Fitting a nanobody to a nematode glucuronosyltransferase

A tyrosine on a strand of the target offers a binder both an aromatic ring and backbone hydrogen bonds, with glutamate-bearing helices nearby. The target is a glucuronosyltransferase from Meloidogyne enterolobii, possibly just one domain of it, and the binder is a 120-residue nanobody. Every structure and outcome here is a prediction, with no affinity measurement behind it.

Target sequence: MIEHFSVDPNTKFFISHCGQNSLTEAIYAGVPLICIPNMVDQFLNASLVEHLGIGIYVSLVWRDNENKAHRNPNFEVEFINAVAEMFKEGNRYQQAITELRDKILSNYNNGFTAKNVFLQTIKSVVGV

Starting nanobody: QVQLQESGGGLVQPGGSLRLSCTASESISSLYSMGWYRQISGKERELVARIRGKNGITDYSDSVKGRFTITRDNTKNTVYLQMNSLKRGDTAVYYCNAEIIRSGIPIAIWGQGTQVTVSS

Modelled complex:
């Protein structure tokens, strides 16, 4: 069930860990994300957000070839630049999330459940 | 495994220019980021310039802003670092870096490094 969501029309982006609920809410609101994940599903969602072009993934950690986690020493500069990018006029993130939202909403006319429509639409956009 | 091949280092006078290249063995459109770090003798490896994400966000360290420019050519799987107005303090080993996403997590891949020496 989609929670009630009210968005100031001047909202440019959301900053989130990008859990499933936050991703769903941002897409239906048509508001791009800056994702700062810290849990397994949030990492997967952040990478999806980046791949779809509906937001910017800013990582607190990275992993070396031995799967050892390292603190991202560049987090602050990457975050500042992500915010600056979201304030650019005509940024592609807003366009991309609006297009995704419209595609999801148009698929509701086929009588599928909201969960199935959301997942199938995303799968079709990423080509899986 | 993604491999990175660097070129373009060398010796240059202060005020001079060099262009570094780094070519990935796979399509760079599938990488999360590519860029350059450097290690100045006696110091830790530090970010120089990076281009990341689908829309090509650039990050520069403060010490190189306005002098260095990173660009990405997806058709050649290559990133370039144009280094202008070089200073003696830019002398370092420059490492190409890429990040690949596995299970949502960035994994760092490193090149072998190329020496840049700024000296008169």
């Amino acid at each position: 069930m989609i929670e009630h969501f009210s968005v100031d029309p001047n909202t440019k982006f959301f900053i989130s860990h990008c859990g499933q609920n936050s991703l769903t809410e941002a897409i239906y609101a048509g508001v791009p994300l800056i994702c700062i994940p810290n849990m397994v599903d949030q990492f997967l969602n952040a990478s999806l957000v980046e791949h779809l072009g509906i937001g910017i993934y800013v990582s607190l950690v990275w992993r070396d070839n031995e799967n050892k986690a390292h603190r991202n020493p560049n987090f602050e500069v990457e975050f500042i630049n992500a915010v600056a990018e979201m304030f650019k006029e005509g940024n592609r993130y807003q366009q991309a999330i609006t297009e995704l939202r419209d595609k999801i909403l148009s698929n509701y006319n086929n009588g599928f459940t909201a969960k199935n429509v959301f997942l199938q639409t995303i799968k079709s956009v990423v080509g899986v | 495994q993604v491999q990175l091949q660097e070129s373009g280092g060398g010796l240059v006078q202060p005020g001079g220019s060099l262009r570094l290249s780094c070519t990935a063995s796979e399509s760079i459109s599938s990488l999360y980021s590519m860029g350059w770090y450097r290690q100045i003798s006696g110091k830790e490896r530090e970010l120089v310039a990076r281009i990341r994400g689908k829309n090509g966000i650039t990050d520069y360290s403060d010490s190189v802003k306005g002098r260095f420019t990173i660009t990405r050519d997806n058709t050649k799987n290559t990133v370039y670092l144009q280094m202008n107005s070089l200073k003696r303090g830019d002398t370092a080993v420059y490492y190409c870096n890429a990040e690949i996403i596995r299970s949502g997590i960035p994994i760092a891949i490193w090149g072998q490094g190329t020496q840049v020496t700024v000296s008169s």

That tyrosine is Y57. Numbering runs sequentially along each chain and follows no antibody scheme. All substitutions are in the binder, and each variant is compared with the parent sequence, the best design up to that point.

1. Problem: Could Y32->H with N55->L cost the binder some of its grip? Solution: No, the predicted grip tightens, and this becomes the parent sequence. In CDR1, H32 still lies against target E50 and Y57, but hydrogen-bonds to E50 instead of the Y57 backbone, plausibly a good match of donor and carboxylate. In CDR2, L55 keeps the asparagine's neighbors, target R92 and Y93, while offering a greasier surface. Binder I101 gains target S47, and binder K54 loses its backbone bond to E50. Neither substitution can be credited alone.

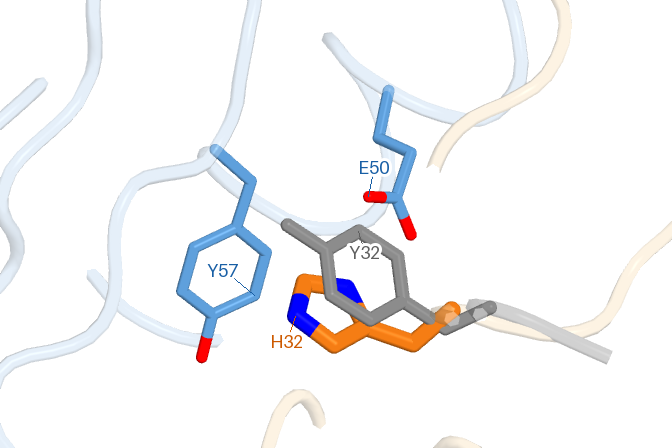
Y32->H beside target E50 and Y57, with the old side chain gray, the new one orange and target residues blue. The close-ups each come from a single predicted structure, whose polar contacts are dashed; the discussion ignores those that don't recur across predictions.

2. Problem: If the E99->Q variant were built, would it beat the parent sequence? Solution: Most likely, yes, by the prediction, and Q99 is carried forward. This CDR3 residue only grazes target W62 in either form, although binder I101 gains contact with target Y57, and binder P106 with target S59. Removing a negative charge may help against a site with several acidic residues.

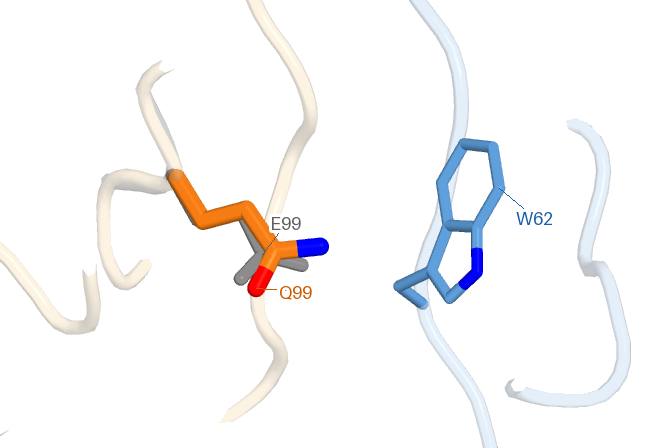
E99->Q near target W62.

3. Problem: Does S103->N make this a weaker binder? Solution: No, predicted binding is essentially unchanged, and the parent sequence stays. Both small polar side chains merely brush target F43 and L44 from CDR3, so there is probably little to gain or lose between them.

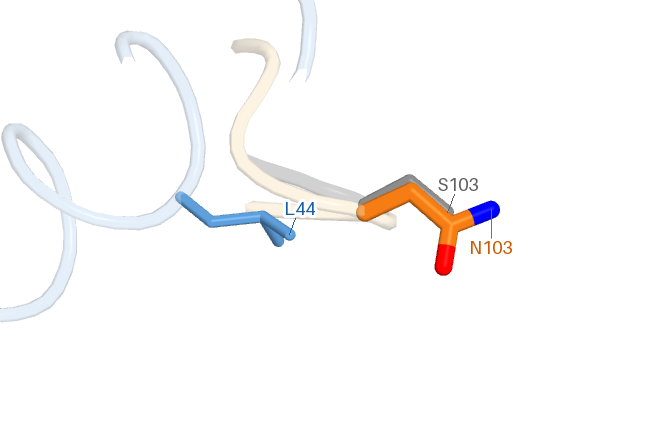
S103->N near target L44.

4. Problem: Would the variant with R50->D and A108->L bind less well than the parent sequence? Solution: Yes, far less well in the model, so it is dropped. In CDR2, R50's salt bridge to target E78 gives way to two neighboring carboxylates, which should repel. In CDR3, L108 retains alanine's contact with target W62 and backbone bond to R63, but the loop loses contacts with target F43 and Y57, despite new Y57 bonds from binder R52 and Q99. Charge, bulk or both could be responsible.

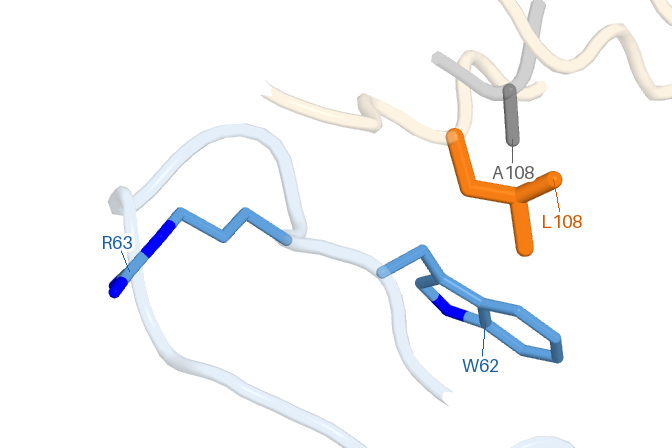
A108->L beside target W62 and R63.

5. Problem: Before ordering the I101->F variant, should we expect better or worse binding? Solution: Neither; it is predicted to be about the same, and I101 stays. The CDR3 phenylalanine keeps target S47 and Y57 and also reaches E50, while binder P106 loses target S59. Either hydrophobic shape seems to serve here.

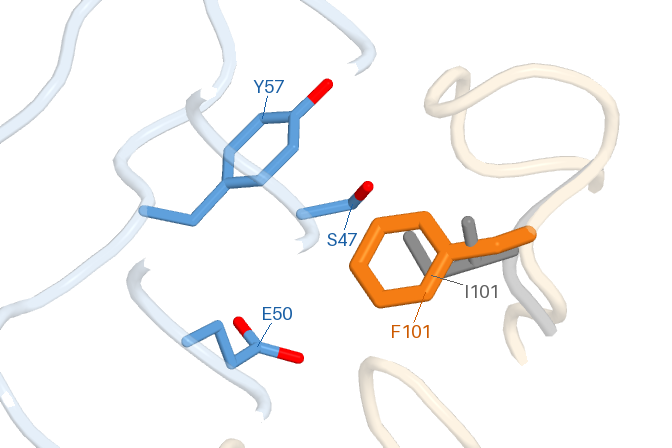
I101->F among target S47, E50 and Y57.

6. Problem: Could L55->N with I57->G loosen the binder's hold? Solution: Yes, the modelled hold loosens, and both are discarded. N55 keeps target Y93 and bonds to the backbone of target G53, but gives up leucine's contacts with R92. Glycine removes the CDR2 side chain that rested on target I56 and E85. Binder R52 also leaves target E78 for a salt bridge with E85. The new polar contacts apparently cannot replace the lost hydrophobic cover.

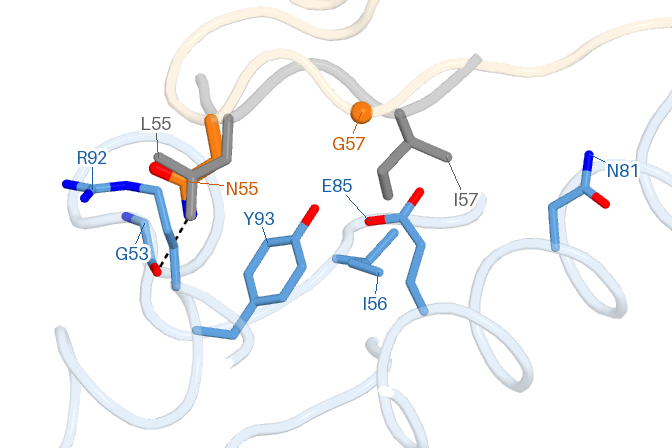
L55->N and I57->G with target G53, I56, N81, E85, R92 and Y93.

7. Problem: Would a variant carrying D59->E and A108->E outdo the parent sequence? Solution: Probably not; it is predicted to fall far short and is set aside. In CDR2, E59 remains near the like-charged target E78 and touches N81 without aspartate's hydrogen bond. E108 keeps alanine's contacts with target W62 and R63, but puts a charge against the tryptophan ring. Either could be costly, and the pair does not tell us which.

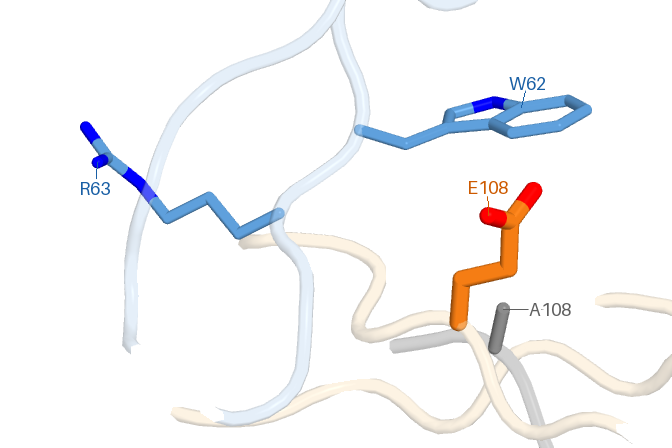
A108->E beside target W62 and R63.

8. Problem: Do R52->I and G53->S make this a weaker binder? Solution: Yes, much weaker by prediction, so the parent sequence stands. In CDR2, R52 had lain against target E78 and bonded to its backbone, while binder G53 skimmed target E50. The variant yields no reliable docked structure, so its contacts cannot be read. Isoleucine cannot donate arginine's hydrogen bond, and serine may restrict a turn that glycine allows.

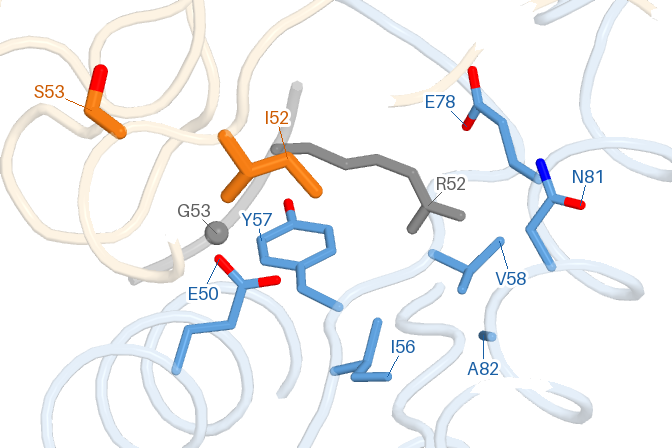
R52->I and G53->S with target E50, I56, Y57, V58, E78, N81 and A82.

9. Problem: Would the variant with G104->I and I107->W bind less well than the parent sequence? Solution: Yes, the computed loss is large, and neither is kept. I104 reaches a hydrophobic patch of target V40, F43 and L44, but glycine's backbone bond to target Y57 disappears. W107 keeps target R63 and adds N67. Extra contacts need not mean a better fit, and this much bulk may distort CDR3.

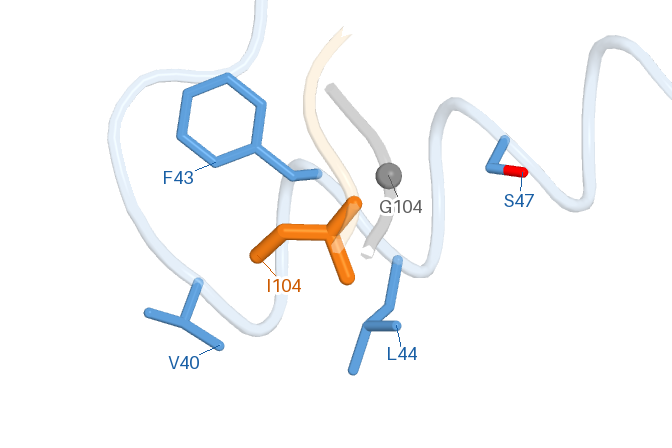
G104->I with target V40, F43, L44 and S47.

10. Problem: Should we expect R52->K with P106->G to bind better or worse? Solution: Worse; predicted binding drops sharply, and the pair is rejected. No dependable binding arrangement emerges. Lysine preserves the charge but lacks the guanidinium group of the arginine that engaged target E78. Glycine removes the CDR3 proline ring that lay on target Y57 and S59, and probably makes the loop floppier.

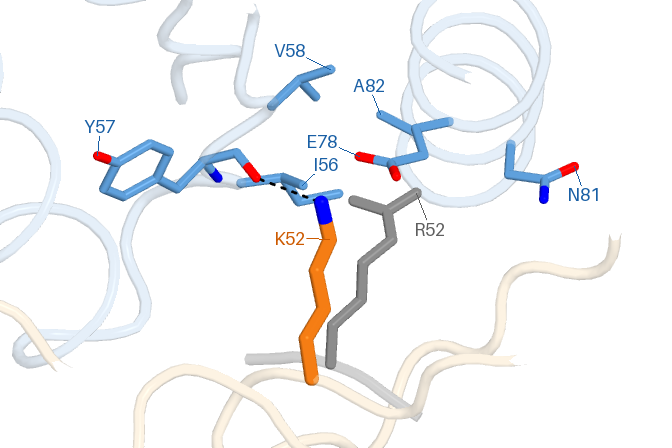
R52->K with target I56, Y57, V58, E78, N81 and A82.

11. Problem: Could R50->S with I109->F cost the binder some grip? Solution: No, the predicted grip stays about as before, and the parent sequence is retained. S50 gives up the salt bridge to target E78 and finds no lasting partner, while CDR3 position 109 remains at the fringe of target N65. Binder Y37 and Q99 take over contact with target W62 from A108. The salt bridge looks dispensable here, which suggests that variant 4 suffered more from its added acid or its leucine.

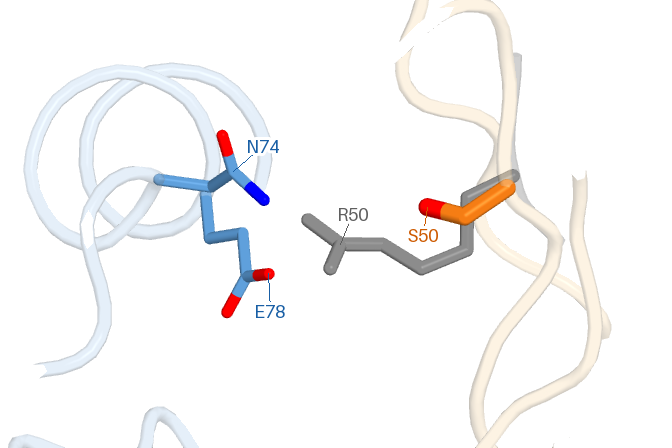
R50->S near target N74 and E78.

12. Problem: If built, would the variant with L55->F and I107->T beat the parent sequence? Solution: Most likely, yes; modelled binding improves, and both are carried forward. F55 keeps leucine's contacts with target R92 and Y93, including the backbone bond to R92, and extends to target G53. T107 touches target R63 as isoleucine did. A broad ring suits arginine and tyrosine neighbors, but the smaller, more polar threonine may also contribute.

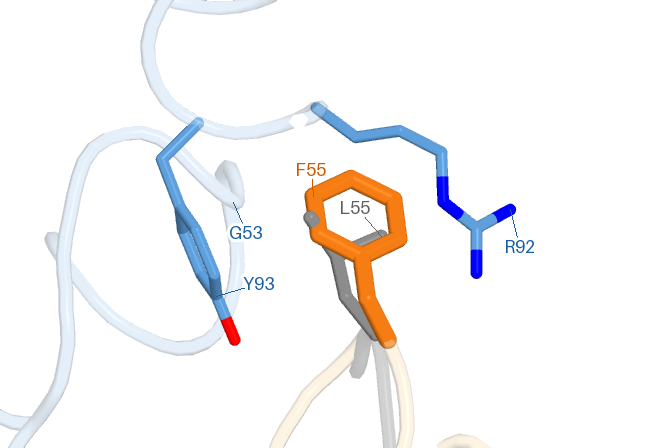
L55->F against target G53, R92 and Y93.

13. Problem: Do H32->Y and R52->S make this a weaker binder? Solution: Yes, far weaker in the prediction, and both are dropped. Y32 abandons target E50 and bonds to the backbone of target Y57 and S59. S52 has no steady partner in place of target E78. Binder K54 and F55 lose target G53, and binder D59 loses its bond to target N81, suggesting that CDR2 comes unseated.

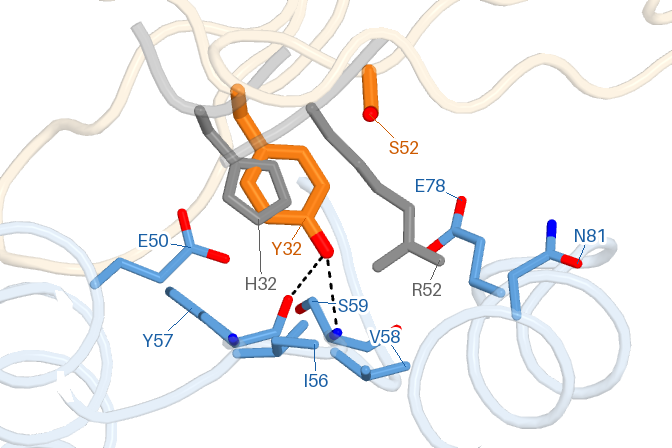
H32->Y and R52->S with target E50, I56, Y57, V58, S59, E78 and N81.

14. Problem: Would the variant with S103->M and P106->Y bind less well than the parent sequence? Solution: Yes, less well as computed, so it goes no further. M103 makes firmer contact with target L44. Y106 keeps the backbone bond to target R63, bonds to S59 and trades Y57 for W62. Meanwhile, binder G104, I105 and T107 lose their contacts with target Y57, F43 and R63, respectively. The larger side chains seem to displace their neighbors.

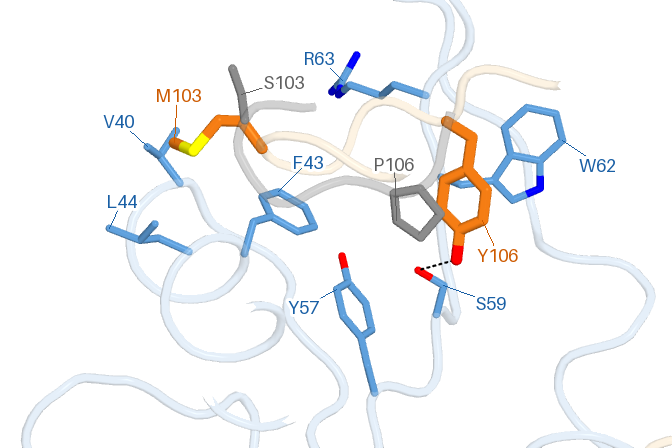
P106->Y and S103->M with target V40, F43, L44, Y57, S59, W62 and R63.

15. Problem: Before ordering R52->N with T107->D, should we expect better or worse binding? Solution: Much worse, according to the model, so the parent sequence stays. N52 loses target E78 without a stable replacement, and D107 leaves target R63 to bond with N67. Framework residues gain target W62 and N65, while CDR3 loses contacts with target F43, S47 and Y57. Every replacement of R52 accompanies a large predicted loss, which implicates the arginine, though it is never changed alone.

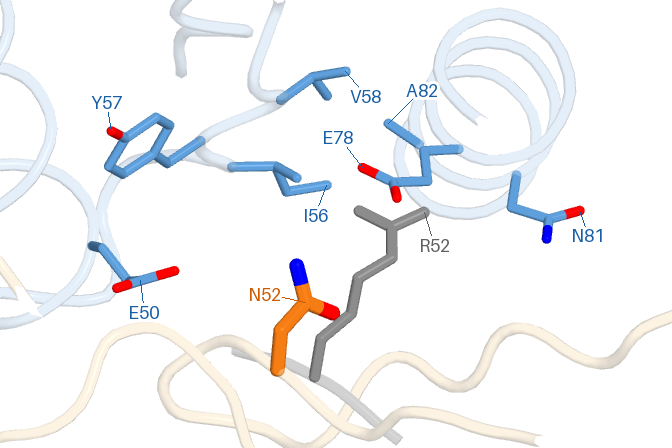
R52->N with target E50, I56, Y57, V58, E78, N81 and A82.

16. Problem: Could G53->R cost the binder some of its grip? Solution: Yes, the predicted grip loosens, and glycine stays. R53 gains a hydrogen bond to target H51. However, binder R52 gives up its bond to the target E78 backbone and pairs with E50, while binder H32 loses its E50 bond and Y57 contact. A side chain here appears to upset the surrounding network.

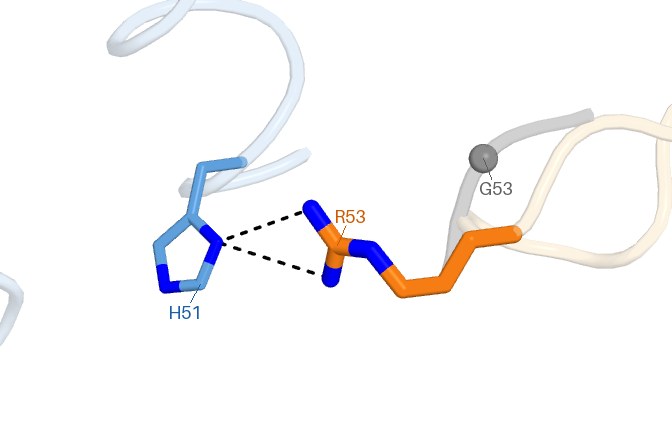
G53->R near target H51, with the old binder laid onto the new pose.

17. Problem: If the P106->A variant were built, would it beat the parent sequence? Solution: Probably not; they are predicted to be even, and proline stays. Alanine loses the contacts with target Y57 and S59 but preserves the backbone bond to target R63. That bond with a compact side chain may be enough, given that the tyrosine variant kept the bond yet fared worse.

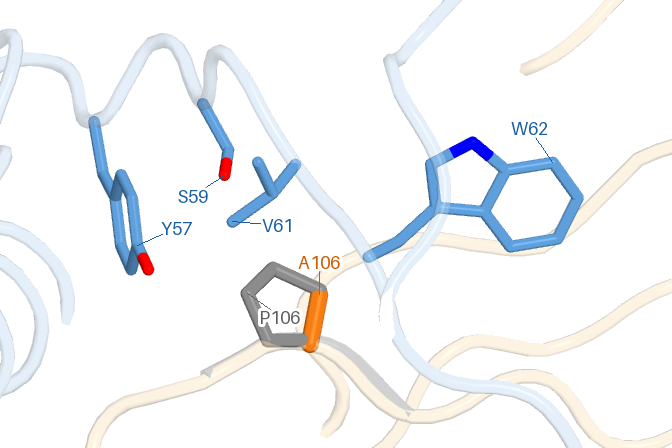
P106->A with target Y57, S59, V61 and W62.

The best design is variant 12, which carries Y32->H, N55->F, E99->Q and I107->T relative to the start. Its interface is modelled with confidence, and it is predicted to bind far better than the starting nanobody.

Final nanobody: QVQLQESGGGLVQPGGSLRLSCTASESISSLHSMGWYRQISGKERELVARIRGKFGITDYSDSVKGRFTITRDNTKNTVYLQMNSLKRGDTAVYYCNAQIIRSGIPTAIWGQGTQVTVSS

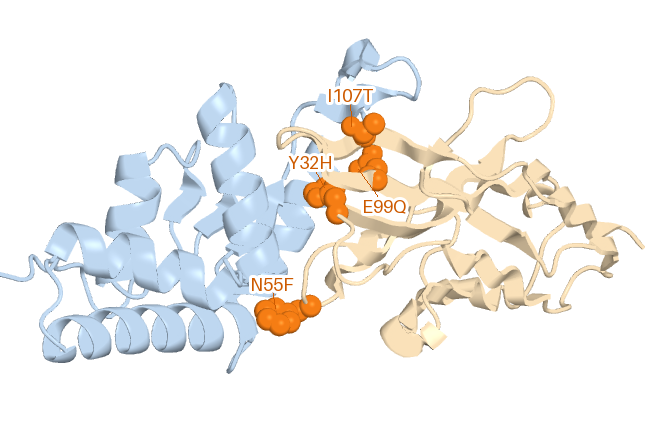
The final complex, with the target pale blue, the binder pale orange and side chains that differ from the start as orange spheres.

The predictions favor a CDR2 that keeps R52 against target E78, a flat hydrophobic side chain at 55 over target R92 and Y93, and isoleucine at 57 over target I56 and E85. They favor binder H32 bonding to target E50 and neutral glutamine at 99. In CDR3, they favor a hydrophobic residue at 101 and compact residues at 104 and 106 through 108, preserving backbone bonds to target Y57 and R63. Binder positions 50, 103 and 109 tolerate some change.

They disfavor replacing binder R52 or G53, placing more acid near target E78 or W62, and adding bulk to CDR3 at the expense of its existing contacts. Of these preferences, only those for Q99 and against R53 rest on single substitutions; the others are inferred from pairs.